Biochemist: The target is a PepSY domain-containing protein from Brevibacillus: MIVLLLAAILSTHHALPMSNLLLSVPRQQMLTPEEATQVLTAILSKNPALGPVKITSVTYANGQYYIRYIRETNCESGTHIIDAYTGETVGGTRSQC

The starting design is a 69-residue minibinder: SPEEEILAEVQFLRRLTRRRDQLLRKLARQRASGDDSPQARRRIDATEGEIEALADLMEEVAERIRAAA

The predicted pose of the binder on its target:
Amino acid sequence: MIVLLLAAILSTHHALPMSNLLLSVPRQQMLTPEEATQVLTAILSKNPALGPVKITSVTYANGQYYIRYIRETNCESGTHIIDAYTGETVGGTRSQC
Amino acid sequence: SPEEEILAEVQFLRRLTRRRDQLLRKLARQRASGDDSPQARRRIDATEGEIEALADLMEEVAERIRAAA
């Protein structure tokens, strides 16, 4: 009897609080503009042979960051769009001279 | 304040960890799909690249936290 009760309590505590309820609401989990810029710079700097990226603007609209950048070494420029809450890349444009 | 800056970096590291874990699950689904088209391979390569970039950033953030402590 006691062993069955302990197993049920432990299963409930470990399964339910971790899965969904504590993470469903917090809007304060939005990336800051500075954090979003760091994420983009890391993604664009994956190939170290391409040289550094300069962020030229960060604007927020409708739950998304619109981040403009240039990379002078390969004449690359563009806008990278990320979801402000998840950090997921949702779109963007890229051009080269 | 220095303490507030360290706390912000710790919370940033936690957000990066969540994002990386989401991408690892996405990568597992992409690999399990059985789609070996060139388009599917490009999606896998992009996901692997993003995971690698986040891992590098996480190491940099952790180093900044250690240096400030």
């Amino acid at each position: 009897m006691i062993v069955l009760l302990l197993a049920a309590i432990l299963s409930t505590h470990h399964a339910l609080p971790m899965s969904n309820l504590l993470l469903s609401v917090p809007r304060q989990q939005m990336l800051t503009p500075e954090e979003a810029t760091q994420v983009l710079t890391a993604i664009l700097s994956k190939n170290p042979a391409l040289g550094p990226v300069k962020i030229t603007s960060v604007t927020y609209a409708n739950g998304q960051y619109y981040i403009r950048y240039i990379r002078e070494t390969n004449c690359e420029s563009g806008t990278h769009i990320i979801d402000a809450y998840t950090g997921e890349t949702v779109g963007g444009t890229r051009s080269q001279c | 304040s220095p303490e507030e800056e360290i706390l912000a970096e710790v919370q940033f590291l936690r957000r990066l960890t969540r994002r990386r874990d989401q991408l690892l699950r996405k990568l597992a689904r992409q690999r399990a799909s059985g789609d070996d088209s060139p388009q599917a391979r490009r999606r896998i390569d992009a996901t692997e690249g993003e995971i690698e970039a986040l891992a590098d950033l996480m190491e940099e953030v952790a180093e900044r936290i250690r240096a400030a402590a």

Where do they meet?

Structural biologist: All structures and outcomes here are predicted by computation, not measured in a laboratory. Two binder helices face a target helix bearing Glu35, Gln38 and the hydrophobic Val39, Ala42 and Ile43. The binder's first helix also reaches Gln29 and Glu88 in the target's loops. Each step is compared with the reference, meaning the best design so far.

Biochemist: What does F12R do?

Structural biologist: It underperforms the starting design in silico by a wide margin. Phe12, on the binder's first helix, rests against target Glu35, Gln38 and Val39. With arginine there, no reliable complex is predicted. Although arginine could pair with Glu35, a flexible, charged side chain probably covers this surface less well than an aromatic ring.

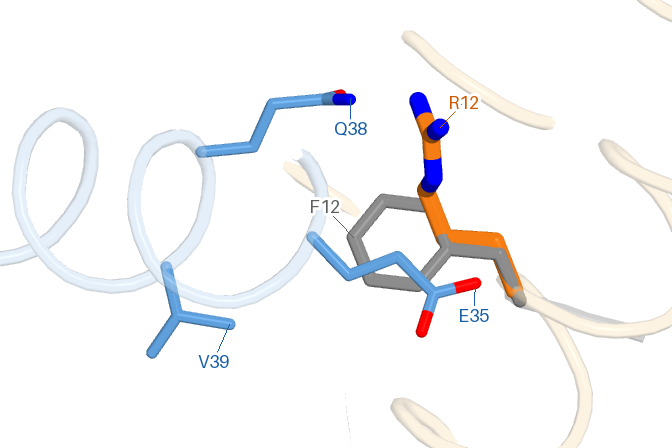
F12R overlaid on the reference, with the old side chain gray, the new one orange, and target Glu35, Gln38 and Val39 blue. Only one of the repeated predictions is pictured each time, with dashes for its possible hydrogen bonds; a bond that most other predictions lack is treated as absent in the text.

Biochemist: And F12K+R15Q+L57H?

Structural biologist: That heavily underperforms too, leaving the binder's placement uncertain. Besides the ring, it removes binder Arg15's salt bridge to target Glu35 and replaces Leu57, which lies on the second helix against target Gln38, Val39 and Ala42. Lost charge pairing and lost hydrophobic cover could both contribute.

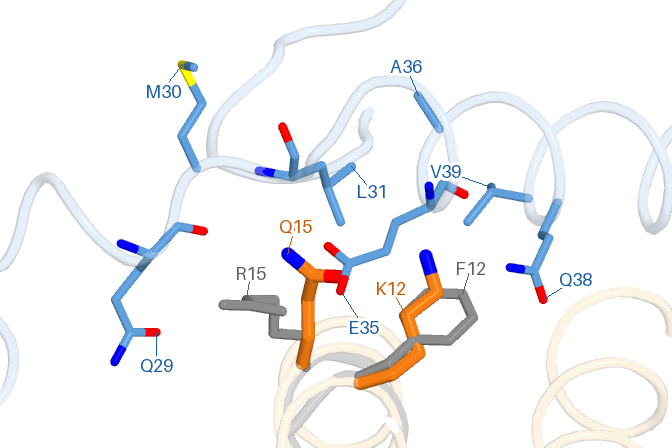
R15Q and F12K overlaid on the reference, near target Gln29, Glu35, Gln38 and Val39.

Biochemist: How does L16P+R64F fare?

Structural biologist: It falls far below the reference, with no dependable arrangement. Binder Leu16 only grazes target Val39, but proline lacks a backbone amide hydrogen and may disrupt the first helix. On the second, phenylalanine cannot reproduce Arg64's hydrogen bond to target Gln38. Either change could be responsible.

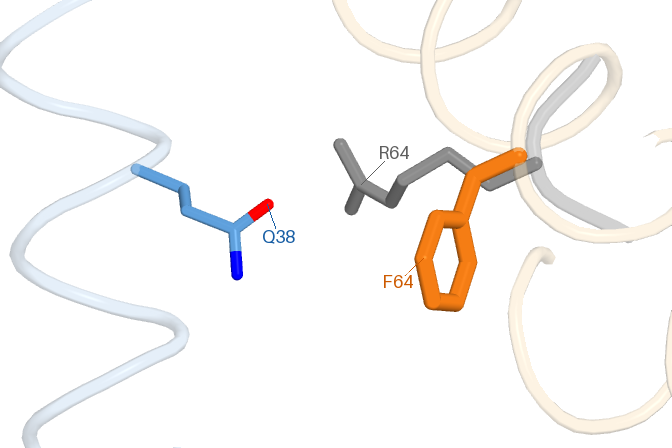
R64F overlaid on the reference, beside target Gln38.

Biochemist: What about F12N+R15K?

Structural biologist: The pair underperforms badly, and no clear binding mode emerges. Asparagine is small and polar, probably a poor substitute for the binder's ring over target Val39. Lysine keeps the positive charge near target Glu35 but lacks arginine's broad hydrogen-bonding group.

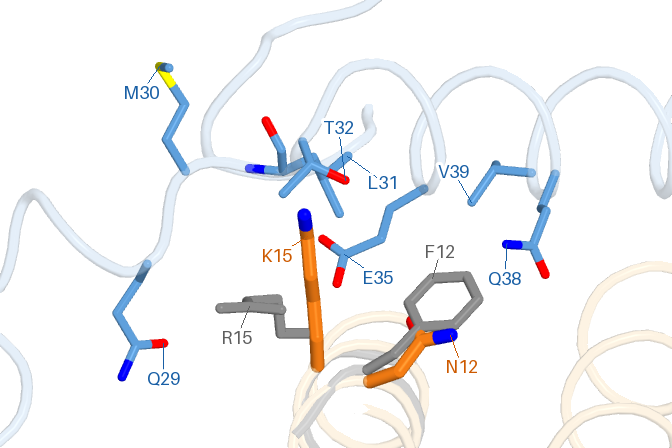
R15K and F12N overlaid on the reference, near target Leu31, Glu35, Gln38 and Val39.

Biochemist: What comes of R18E+E52D?

Structural biologist: It outperforms the starting design in silico and becomes the reference. Binder Arg18's hydrogen bond to target Gln29 disappears, and Glu18 finds no lasting partner. On the second helix, Asp52 brushes target Lys46, where Glu52 has no regular contact. The binder also shifts on the target, which may matter, since these contacts alone don't explain the gain.

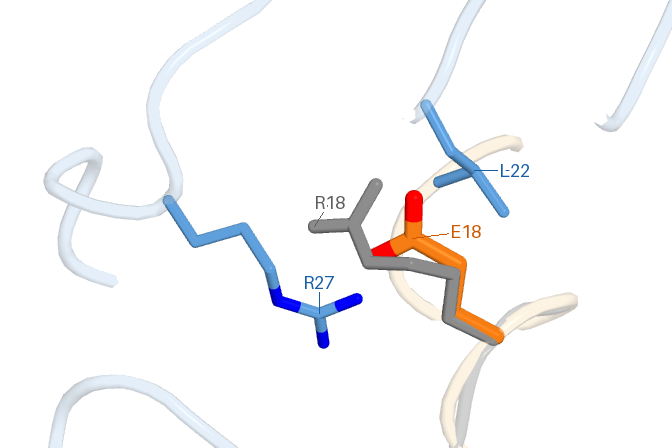
R18E with target Leu22 and Arg27, the earlier binder overlaid on the new arrangement.

Biochemist: With those carried forward, what does A8R+R64S do?

Structural biologist: It underperforms the new reference, and the binder moves. On the first helix, Ala8 skims target Glu35, and Arg8 adds only a light touch on target Thr32. Binder Ser64 loses the arginine's hydrogen bond to target Gln38, presumably because it is too short to reach.

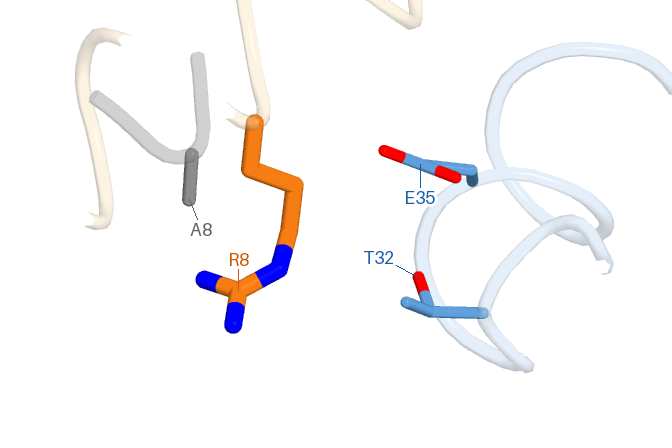
A8R beside target Thr32 and Glu35.

Biochemist: And F12R+E18D+D56E?

Structural biologist: This step underperforms severely and gives no trustworthy complex. Binder Glu18 and Asp56 have no steady partners in the reference, whereas Phe12 now nestles against target Leu31 as well as Glu35, Gln38 and Val39. F12R is the likely cause, given its earlier effect alone.

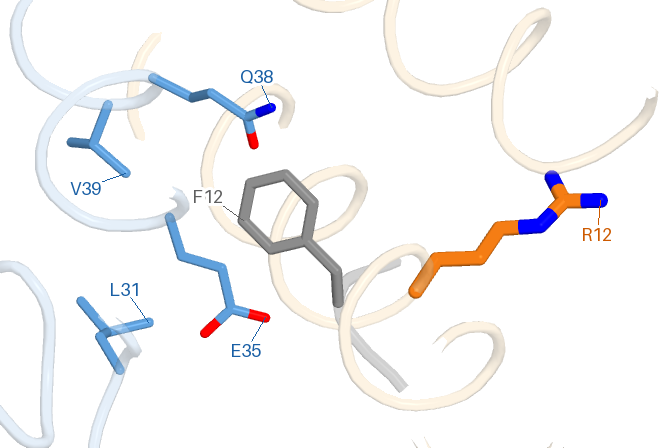
F12R among target Leu31, Glu35, Gln38 and Val39.

Biochemist: How about R15L+R19M?

Structural biologist: The reference far outperforms it, and the variant cannot be placed with confidence. In the reference, binder Arg15 lies along target Gln29 and Leu31 and hydrogen-bonds to the backbone of Gln29 and Tyr85, while binder Arg19 leans on target Glu88. Leucine and methionine side chains offer neither charge nor hydrogen-bond donors, which these loops appear to favor.

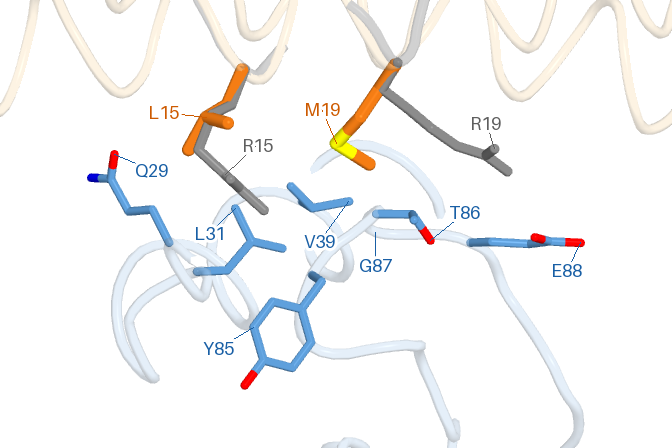
R15L and R19M overlaid on the reference, near target Gln29, Leu31, Tyr85 and Glu88.

Biochemist: What happens with Q11L+F12R+I65V?

Structural biologist: It greatly underperforms in silico, with no settled position on the target. In the reference, binder Gln11 only brushes target Gln29, and binder Ile65 makes no lasting contact. Suspicion again falls on removing the Phe12 ring from the target helix.

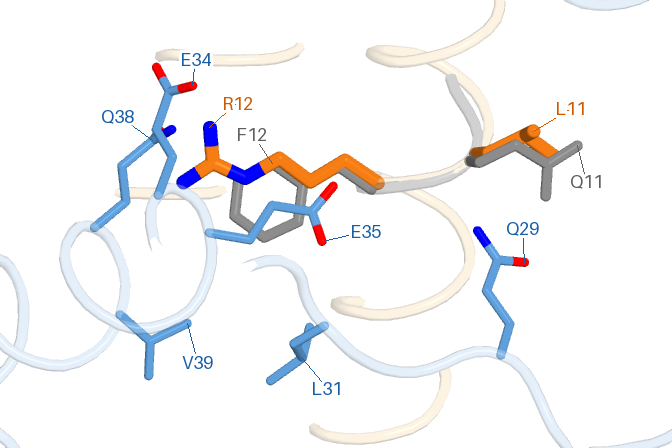
F12R and Q11L overlaid on the reference, near target Gln29, Leu31, Glu35 and Val39.

Biochemist: And G49L?

Structural biologist: That outperforms the reference in silico and is kept. Gly49, on the binder's second helix, hardly reaches target Lys46, while leucine settles against it and the binder shifts. Lysine has a long hydrocarbon stem beneath its charged tip, which can suit a nonpolar neighbor. Leucine also favors a helix more than glycine does, so the gain may come from both effects.

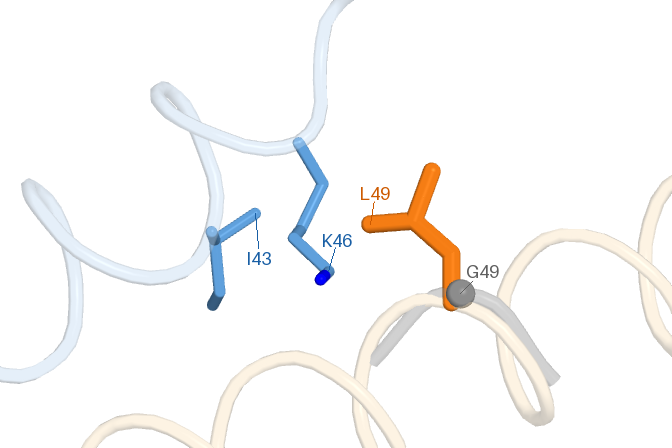
G49L beside target Ile43 and Lys46.

Biochemist: What does E4D+Q22E+L57I give?

Structural biologist: It underperforms by a large margin, without a credible complex. In the reference, binder Glu4 has no steady contact, Gln22 grazes target Thr86, and Leu57 covers target Gln38, Val39 and Ala42. Isoleucine branches closer to the backbone and may fit that patch poorly, while Q22E brings negative charge toward the target loop carrying Glu88. Their effects cannot be separated here.

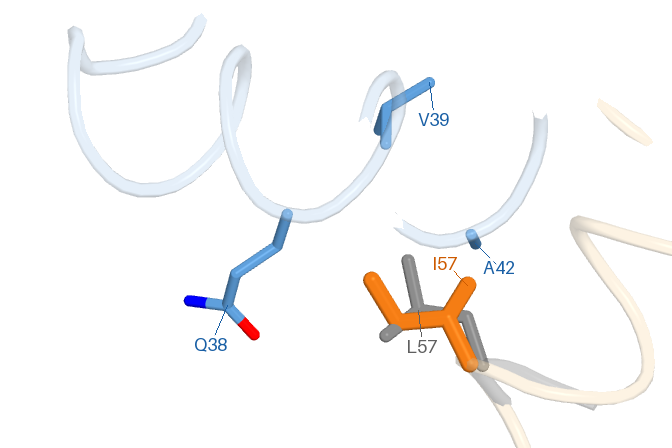
L57I overlaid on the reference, beside target Gln38, Val39 and Ala42.

Biochemist: How does E50L+A53V+D56E compare?

Structural biologist: It far outperforms the reference in silico, and all three second-helix changes carry forward. Leu50 keeps Glu50's contact with target Ile43 and adds target Glu88, plausibly suiting both a hydrophobic and an acidic neighbor better than glutamate does. Val53 meets target Ala42, Ile43 and Lys46, as alanine does, but with more bulk. Glu56 retains the salt bridge to target Lys46 that Asp56 makes by this stage.

The first helix adjusts too. Binder Arg14 gains a hydrogen bond to target Gln29, and binder Arg19 leaves target Glu88 to lie against Gln28 and hydrogen-bond to the Gln29 backbone. Meanwhile, binder Leu57 loses touch with target Ala42. No single change can take the credit.

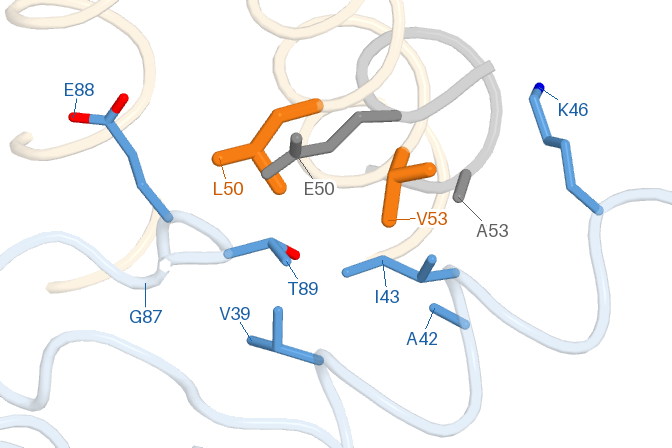
A53V and E50L among target Ala42, Ile43, Lys46 and Glu88.

Biochemist: What about K26E?

Structural biologist: It underperforms the new reference drastically. Lys26, on the binder's first helix, forms a salt bridge with target Glu88, and reversing its charge leaves no reliable complex. Attraction probably turns into repulsion, and because the change comes alone, the effect can be assigned to this position.

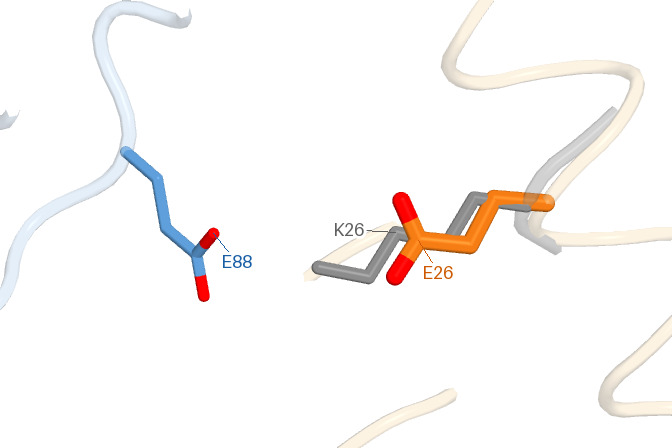
K26E beside target Glu88.

Biochemist: And A8R+R19S+L49W?

Structural biologist: This step strongly underperforms. In the reference, binder Arg19 stretches across target Gln28, Leu31 and Thr86 and hydrogen-bonds to the backbone of Gln29 and Tyr85. Binder Leu49 rests on target Lys46, and binder Ala8 skims target Glu35. The variant shifts, and none of its new side chains holds a contact. Binder Arg14 and Leu57 also lose target Gln29 and Gln38, respectively. Serine seems too short to span the loops, and tryptophan may be too bulky.

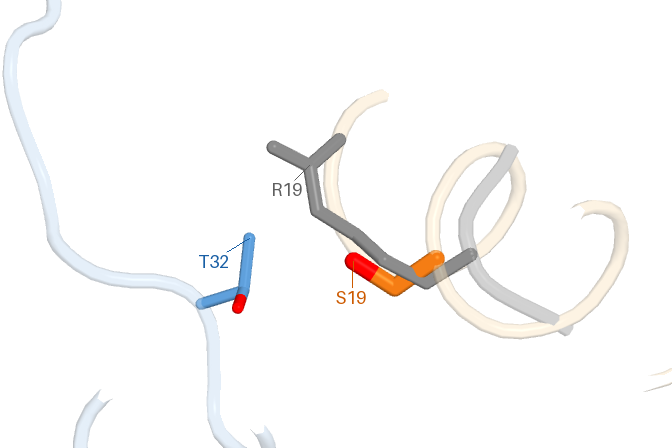
R19S with target Thr32, the earlier binder overlaid on the new arrangement.

Biochemist: What is the result of R19Y+L57F?

Structural biologist: The reference outperforms it by a long way, and its placement is unresolved. Tyrosine probably cannot reproduce binder Arg19's hydrogen bonds to both target loops. Phenylalanine keeps binder position 57 hydrophobic, but its rigid ring may crowd target Gln38 and Val39, where leucine fits.

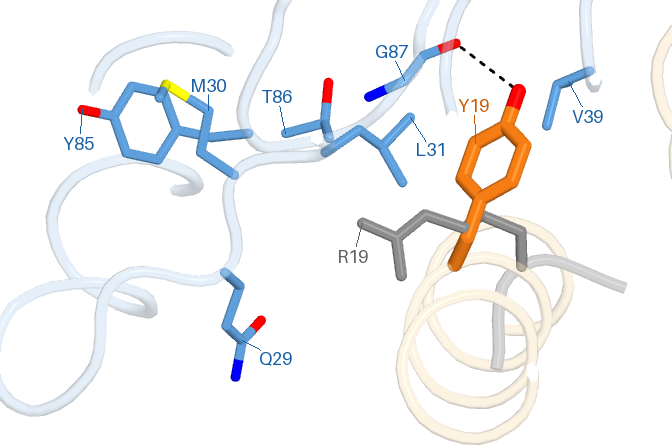
R19Y among target Gln29, Leu31, Tyr85 and Thr86.

Biochemist: How does F12Y+R15Y+L57N do?

Structural biologist: It underperforms heavily in silico, with no convincing complex. R15Y removes the arginine that pairs with target Glu35 and hydrogen-bonds to Gln29, and L57N offers target Val39 a polar group. F12Y preserves the ring that faces target Glu35 and Gln38, but this step cannot tell us whether the added hydroxyl is tolerated.

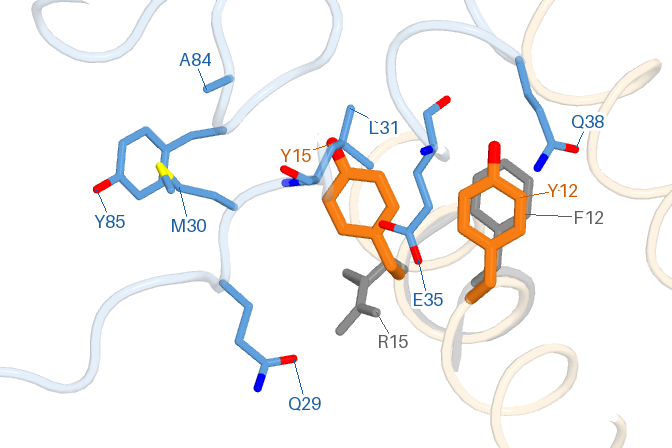
F12Y and R15Y overlaid on the reference, near target Gln29, Glu35, Gln38 and Tyr85.

Biochemist: And R15H+L23N+K26N?

Structural biologist: It also underperforms by far, with no well-defined binding mode. Histidine is shorter than binder Arg15 and mostly neutral, so it is unlikely to keep the salt bridge to target Glu35. Binder Leu23 lies against target Glu88 and binder Lys26 pairs with its charge, roles that asparagine probably fills poorly.

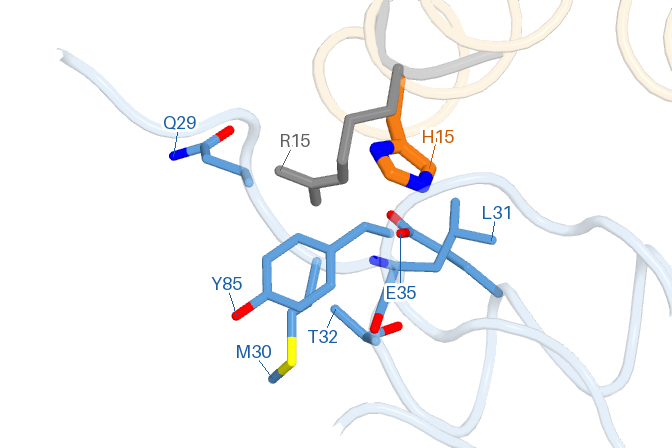
R15H overlaid on the reference, near target Gln29, Leu31, Glu35 and Tyr85.

Biochemist: Which design is best overall?

Structural biologist: The one carrying R18E+G49L+E50L+E52D+A53V+D56E. It far outperforms the start in silico, and its interface is predicted with confidence. Its sequence is: SPEEEILAEVQFLRRLTERRDQLLRKLARQRASGDDSPQARRRIDATELLIDVLAELMEEVAERIRAAA

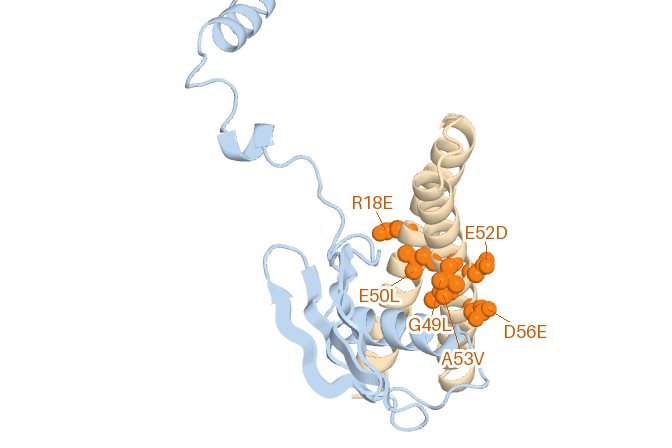
The final complex, with the target pale blue, the binder pale orange and side chains that differ from the start as orange spheres.

Biochemist: So what does this target want from a binder?

Structural biologist: The predictions favor nonpolar cover along the target helix. On the binder, that means aromatic Phe12 against target Glu35 and Gln38, Leu54 and Leu57 over target Val39, and aliphatic side chains at 49, 50 and 53 around target Ala42, Ile43 and Lys46. Binder Glu56 and Arg64 border this patch, with a salt bridge to target Lys46 and a hydrogen bond to target Gln38.

They also favor long, positive side chains on the binder's first helix: Arg15 for target Glu35, Lys26 for target Glu88, and Arg19 for the backbone of both target loops. Binder Arg14 and Gln22 add hydrogen bonds to target Gln29 and Gln28, while binder Leu23 rests on target Glu88.

The evidence is most direct for binder Phe12, Lys26 and Leu49, whose positions are each changed alone. The predictions argue against arginine at 12 and negative charge at 26. Less directly, they discourage other strongly polar replacements for the ring, proline within the first helix, and replacing Arg15, Arg19 or Leu57.